Substitutions in a minibinder against a DUF4440 domain-containing protein

The target was a DUF4440 domain-containing protein from Bacteroidota.

Target sequence: MKKLKLALLFISIIGCKQDPNTNKDATDILDKNENAILAINMNYVAGWKNMNEEQIMSLFEDNARIQPNSLKPIEGKENIRSFWFPKDSSITIINTFKTELLNLDIKDSLAITTHTTLLDWTYKKDTIQFGMIQNGINTTIYRKQEDSSWKIWRKMWTDIYSKRK

Starting binder: SEEEMVRKIRELIEYLREQGQIDDDVRRELLDLLDRKEYGEVLDILMEKVSPDFMKSLFGYGGAANPDNIEVLEFLQREAKAEQ

The predicted pose of the binder on its target:
Amino acid sequence: MKKLKLALLFISIIGCKQDPNTNKDATDILDKNENAILAINMNYVAGWKNMNEEQIMSLFEDNARIQPNSLKPIEGKENIRSFWFPKDSSITIINTFKTELLNLDIKDSLAITTHTTLLDWTYKKDTIQFGMIQNGINTTIYRKQEDSSWKIWRKMWTDIYSKRK
Amino acid sequence: SEEEMVRKIRELIEYLREQGQIDDDVRRELLDLLDRKEYGEVLDILMEKVSPDFMKSLFGYGGAANPDNIEVLEFLQREAKAEQ
Repeated sequence: MKKLKLALLFISIIGCKQDPNTNKDATDILDKNENAILAINMNYVAGWKNMNEEQIMSLFEDNARIQPNSLKPIEGKENIRSFWFPKDSSITIINTFKTELLNLDIKDSLAITTHTTLLDWTYKKDTIQFGMIQNGINTTIYRKQEDSSWKIWRKMWTDIYSKRK
Repeated sequence: SEEEMVRKIRELIEYLREQGQIDDDVRRELLDLLDRKEYGEVLDILMEKVSPDFMKSLFGYGGAANPDNIEVLEFLQREAKAEQ
């Protein structure tokens, strides 16, 4: 009885190590990765609402690609930077930027999110002023970096509708 | 000159068709409106039919703005305002 109890205790401890510790460690790692992806999306939205170029661009890896609705892909972080933040007198005002997470999938070193987006912006340059409302679906693909951080590798969106305001 | 602006607007319309931003029906409608100097309607159709991201790109993105695009949009916006 006492020897069987001790043997069962060792087997149970080994089985519990296999079950609870292994499951907890895997769950903790998944939770950290999910939180990192969610944080990237939060920082992306916050960066745009504050027009913080470096906050936005820091989320992208050097060889990222975006594909805006109806455009050819824009390859490379610095080309993306030039696309979004021209060195001229223009001003972009973000009036509304709302997102809703539809899906978050993580497999190994890749993650994919889809979001709905509602974006209301006004553009000004010299005498030109116009504003647009865009409602669309964004797909973002993230890669885990060598330092275990996550960066945007691919981002594309389609507009469900857009209109001049 | 207005004649110079009309030529530049025509070039922009052809460029937008080439880039797939507008189809041939929209292209023909724009060119007809331009021939009639209906600049407010030209601007309205451009803003309705061209992707907002593409419209913004015409102002200087990828480091290779065509300054004619800026002039054209300034002209169209002024003429549209004057027609009100």

Every structure and binding outcome here is a prediction drawn from a modelled interface, not a measurement.

1. F to L at position 59, G to N at 62 and E to L at 74 probably impaired binding. The mutant could not be placed reliably on the target. Binder F59 had rested against target Y123, I128 and F130, a patch that a smaller, non-aromatic leucine may fill poorly. G62 had no lasting contact, and E74 lay against target I128, near D126. No single substitution could be blamed.

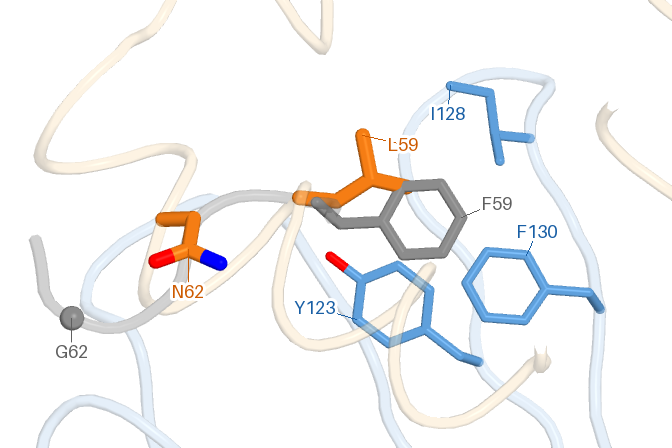
F to L at 59 and G to N at 62 with target Y123, I128 and F130, showing old side chains in gray, new ones in orange and target residues in blue. Dashes in these pictures mark polar contacts in a single prediction; the text counts only contacts that most of the models share.

2. Following E to D at position 48 and E to A at 74, the complex was predicted to be more stable, and this mutant became the running best. Position 48 stayed out of contact. Alanine at 74 only grazed target T127 and I128, but removed a negative charge beside target D126, while binder M55 and L73 gained packing on target F130. Reduced repulsion may have helped, although removing that charge had not been enough in mutant 1.

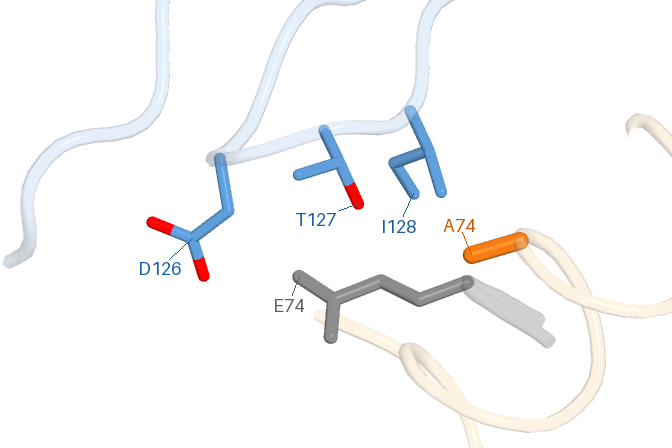
E to A at 74 with target D126, T127 and I128.

3. The binder with M to W at position 47 and S to H at 57 was predicted to underperform the running best badly. No dependable pose emerged. Binder M47 had lain against target F130 and R164, and S57 against target F83. Both replacements were bulkier rings, so crowding at either site was plausible.

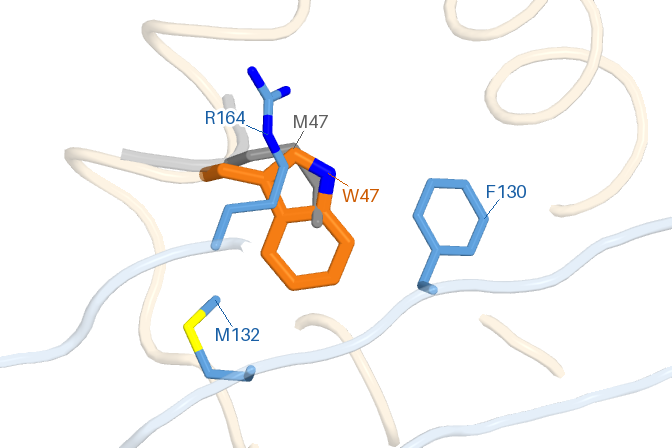
M to W at 47 with target F130, M132 and R164.

4. D to F at position 53 and F to W at 54 probably impaired binding severely. The mutant's placement was uncertain. Binder D53 had hydrogen-bonded to target Q134 and W157 and packed on P68 and W157, despite the like charge of target D159 nearby. Phenylalanine cannot make those side-chain bonds, and tryptophan may also have been too large where binder F54 met target L71.

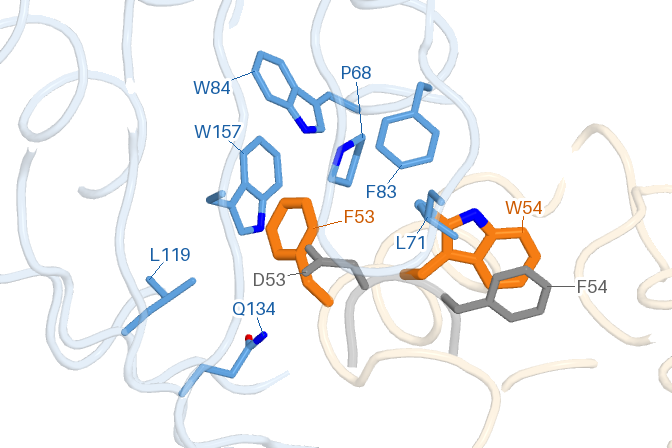
D to F at 53 and F to W at 54 with target residues including P68, L71, Q134 and W157.

5. Following M to Q at position 55 and I to M at 70, the modelled complex was much less stable. It had no trustworthy pose. Binder M55 had packed on target F130, an aromatic surface likely to suit methionine better than a polar amide. I70 had leaned on target K125, and losing its branched shape may have added to the cost.

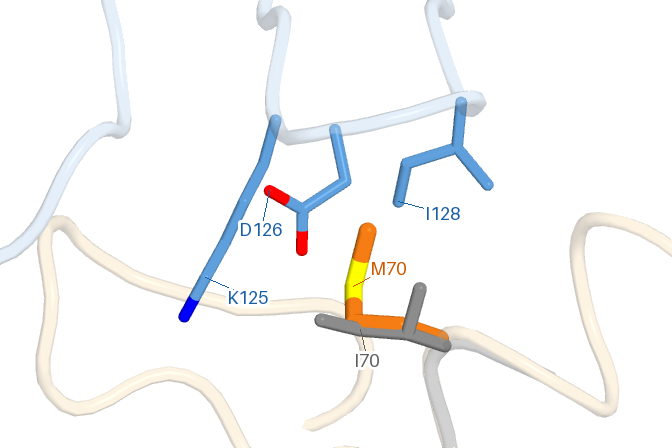
I to M at 70, laid onto the earlier design's pose, with target K125, D126 and I128.

6. The binder with Y to G at position 61 and L to M at 73 was predicted to outbind the running best, and replaced it. Binder Y61 had packed on target F83, whereas glycine just brushed S82, F83 and P86. M73 kept leucine's contact with target I128 but not F130, and binder S57 also eased off target F83. These thinner contacts did not explain the gain.

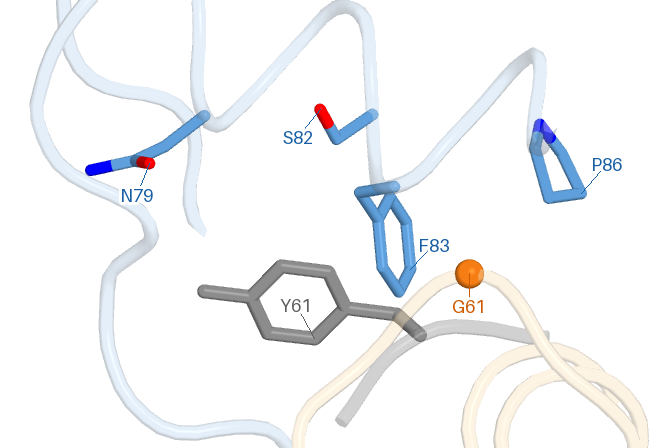
Y to G at 61 with target N79, S82, F83 and P86.

7. L to F at position 43 and I to V at 70 probably weakened binding. Either residue at 43 only skimmed target R164. V70 kept the packing on target K125 and added D126, and binder S57 settled back on target F83. The contacts offered no clear cause, though the shorter valine may have fitted less snugly.

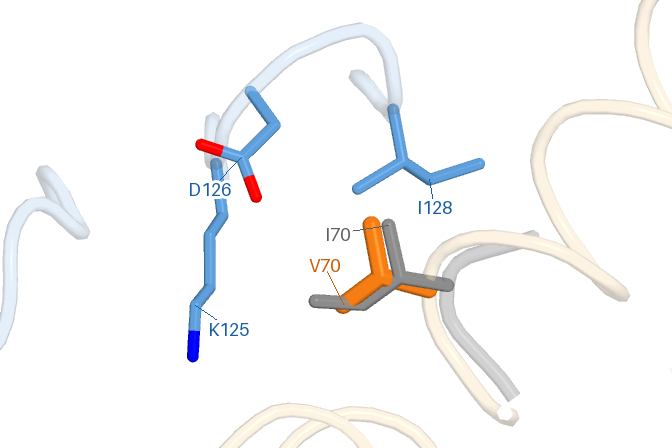
I to V at 70 with target K125, D126 and I128.

8. Following L to A at position 16, D to S at 23 and I to D at 70, the computed complex was far less stable. Positions 16 and 23 had no persistent target contact before or after. D70 formed a salt bridge with target K125 and packed on I128, but the binder shifted, and its K56 lost a hydrogen bond to target T92 and packing on W121 and Y123. The new charge pair apparently did not make up for this. Shrinking L16 could also have loosened the binder's fold.

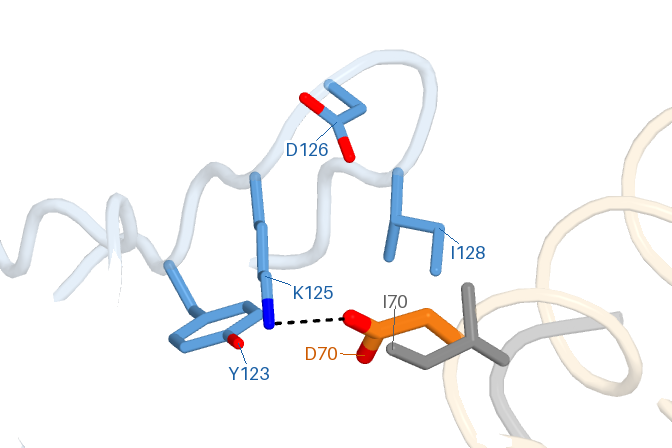
I to D at 70 with target Y123, K125, D126 and I128.

9. The binder with E to K at position 11, Q to N at 19, K to W at 56 and S to A at 57 was predicted to outbind the running best, and all four were carried forward. Tryptophan at 56 gave up lysine's hydrogen bond to target T92 and its packing on Y123. It kept contact with T92 and W121, reached target W48, F83 and W84, and hydrogen-bonded to the F83 backbone. An indole suits such aromatic surroundings, making it the likeliest contributor, though it was not tested alone. K11 and N19 made no steady contact, and A57 lightly touched target L71 and F83. Elsewhere, binder Q21 and S51 traded bonds to the target backbone for bonds to target S70, and binder F59 lost its backbone bond to target K125.

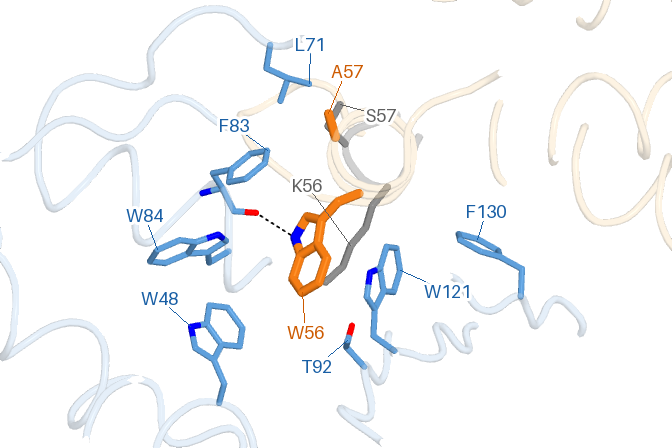
K to W at 56 and S to A at 57 with target W48, L71, F83, W84, T92, W121 and F130.

10. M to V at position 5 and I to D at 70 probably caused a large loss of binding. The binder moved so that its V5, at a previously uninvolved position, packed on target K125 and I128, while D70 held no steady contact. New backbone bonds formed to target D126 and R164, but the bonds from binder Q21 and S51 to target S70, and from W56 to target F83, were lost. Both mutants carrying D70 had now shifted, suggesting that isoleucine helped seat the binder.

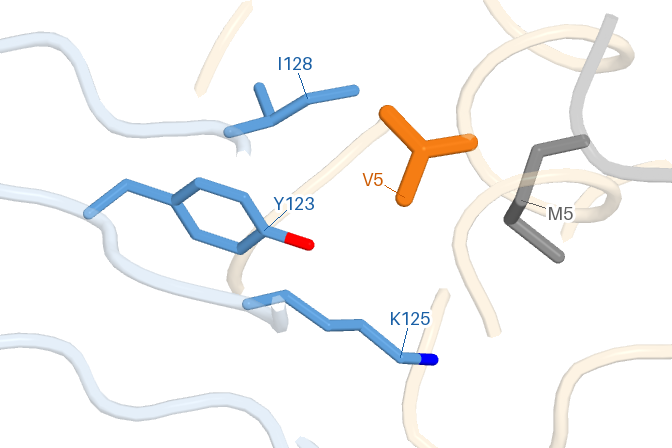
M to V at 5, with the old binder laid onto the new pose, beside target Y123, K125 and I128.

11. Following D to G at position 53, G to N at 61 and I to T at 70, the complex was predicted to be much less stable. No convincing pose was found. Glycine removed the binder side chain that bonded to target Q134 and W157, and threonine put a smaller, polar group where I70 had met target K125. G61 had only grazed target S82 and F83. Any of the three could have contributed.

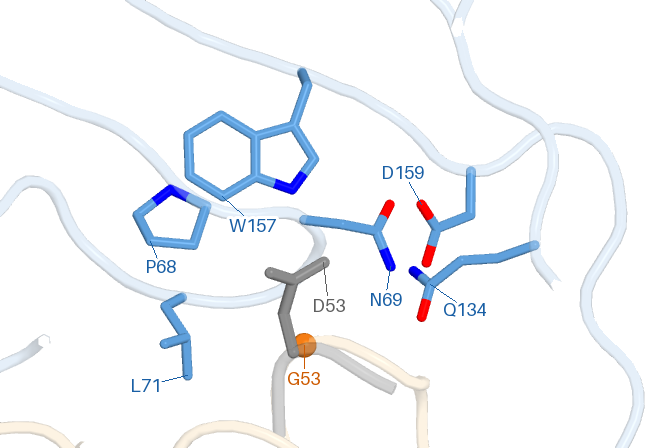
D to G at 53 with target P68, N69, L71, Q134, W157 and D159.

12. The binder with M to V at position 5, L to A at 33 and R to K at 36 was expected to outbind the running best, and took its place. None of these positions held a target contact before or after, so any effect was presumably indirect. Binder W56 exchanged target W48 for P86 and Y123, and Q21 regained its bond to the backbone of target S70. That V5 was tolerated here pointed to D70 as the likelier problem in mutant 10.

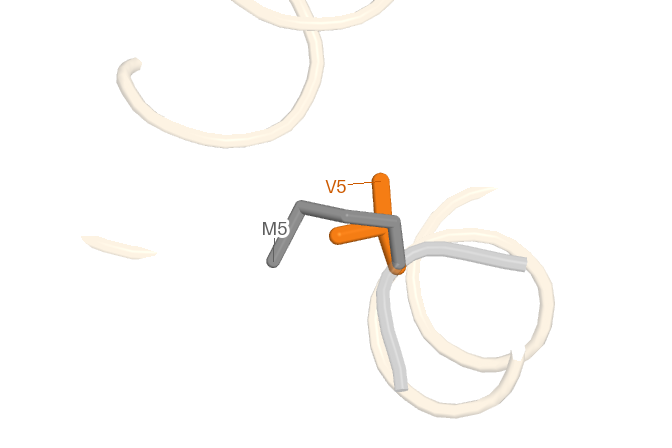
M to V at 5, with no target residue close enough to be drawn.

13. I to V at position 22, S to D at 51, D to S at 53 and M to L at 73 probably impaired binding heavily. The pose was left unresolved. Binder S51 had hydrogen-bonded to target S70, M73 had packed on target I128, and I22 had no regular contact. Serine at 53 may be too short to bridge target Q134 and W157, which would fit the poor results with phenylalanine and glycine there, although each came with other substitutions.

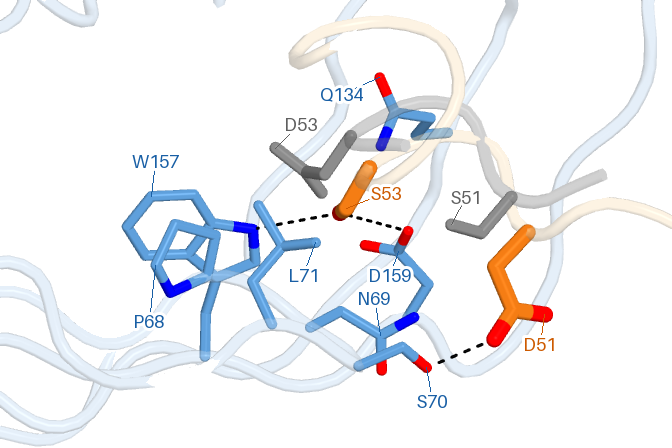
S to D at 51 and D to S at 53 with target P68, N69, S70, L71, Q134, W157 and D159.

14. Following F to L at position 54 and G to E at 60, the modelled complex was far less stable. L54 still packed on target L71. Where glycine had made only glancing contacts, E60 hydrogen-bonded to target S90 and T92 and packed on T92 and Y123, and binder W56 added packing on target W48 and M51. However, binder Q21 and S51 each lost a bond to target S70, with S51 turning to the N69 backbone, and binder D53 left target L71. Making room for glutamate, or losing the ring at 54, may have unsettled the hold on this target loop.

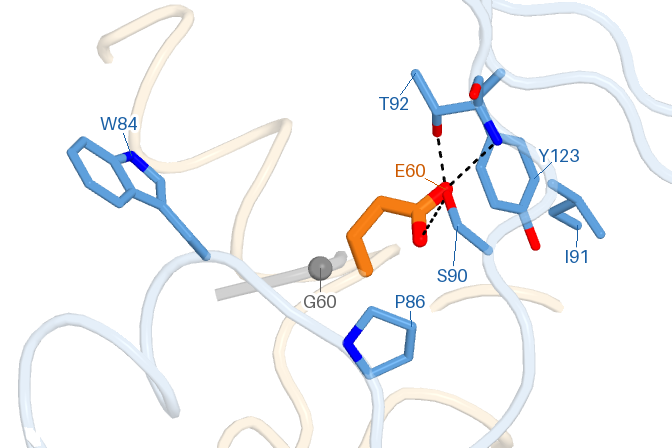
G to E at 60 with target W84, P86, S90, I91, T92 and Y123.

15. The binder with F to Y at position 54, G to R at 63 and A to D at 64 was predicted to roughly match the running best, which was kept. Y54 preserved the packing on target L71. R63 lost glycine's backbone bond to target K87 and just reached K72, while D64 lost alanine's contact with target D88, perhaps through charge repulsion. Binder A65 also let go of target D88 and K125. A new backbone bond between binder G61 and target F83 may have offset these losses.

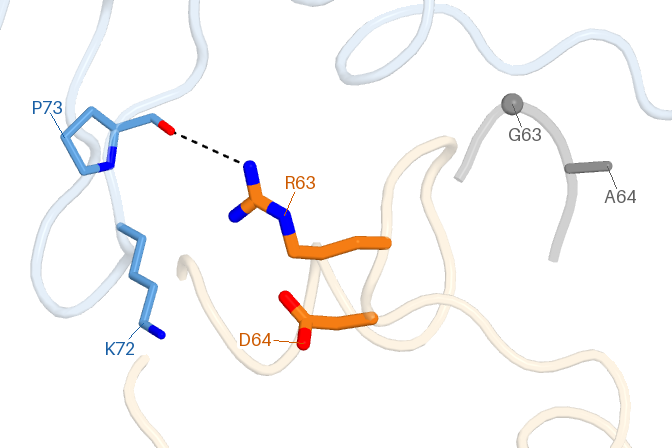
G to R at 63 and A to D at 64, with the old binder laid onto the new pose, beside target K72 and P73.

The best design overall was mutant 12, which accumulated the substitutions of mutants 2, 6, 9 and 12. It had a confidently modelled interface and was predicted to bind far better than the starting binder.

Final binder: SEEEVVRKIRKLIEYLRENGQIDDDVRRELLDALDKKEYGEVLDILMDKVSPDFMWALFGGGGAANPDNIEVMAFLQREAKAEQ

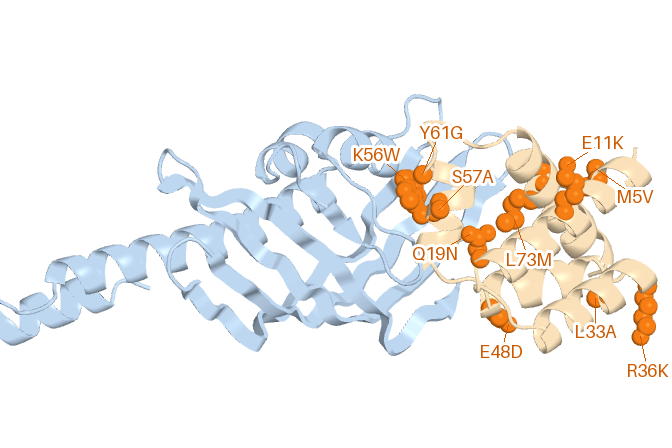
The final complex, with the target in pale blue, the binder in pale orange and side chains that differ from the start as orange spheres.

Since substitutions always came in groups, preferences at single positions remained inferences. The predictions favored an interface built around the binder's fourth helix: tryptophan at 56 among target F83, W84, W121 and Y123, phenylalanine at 59 on Y123, I128 and F130, and aspartate at 53 bonding to Q134 and W157. They also favored an aromatic ring of moderate size at 54 against target L71, and methionines at 47 and 55 against F130 and M132. Around these, the best design kept Q21 and S51 bonded to target S70, D44 paired with target R164, and isoleucine at 70 on target K125 and I128. Small residues were favored at 57, 60, 61 and 74, with no negative charge beside target D126. The predictions argued against bulky rings at 47 or 57, replacing D53 or I70, and new polar contacts gained at the expense of the established pose.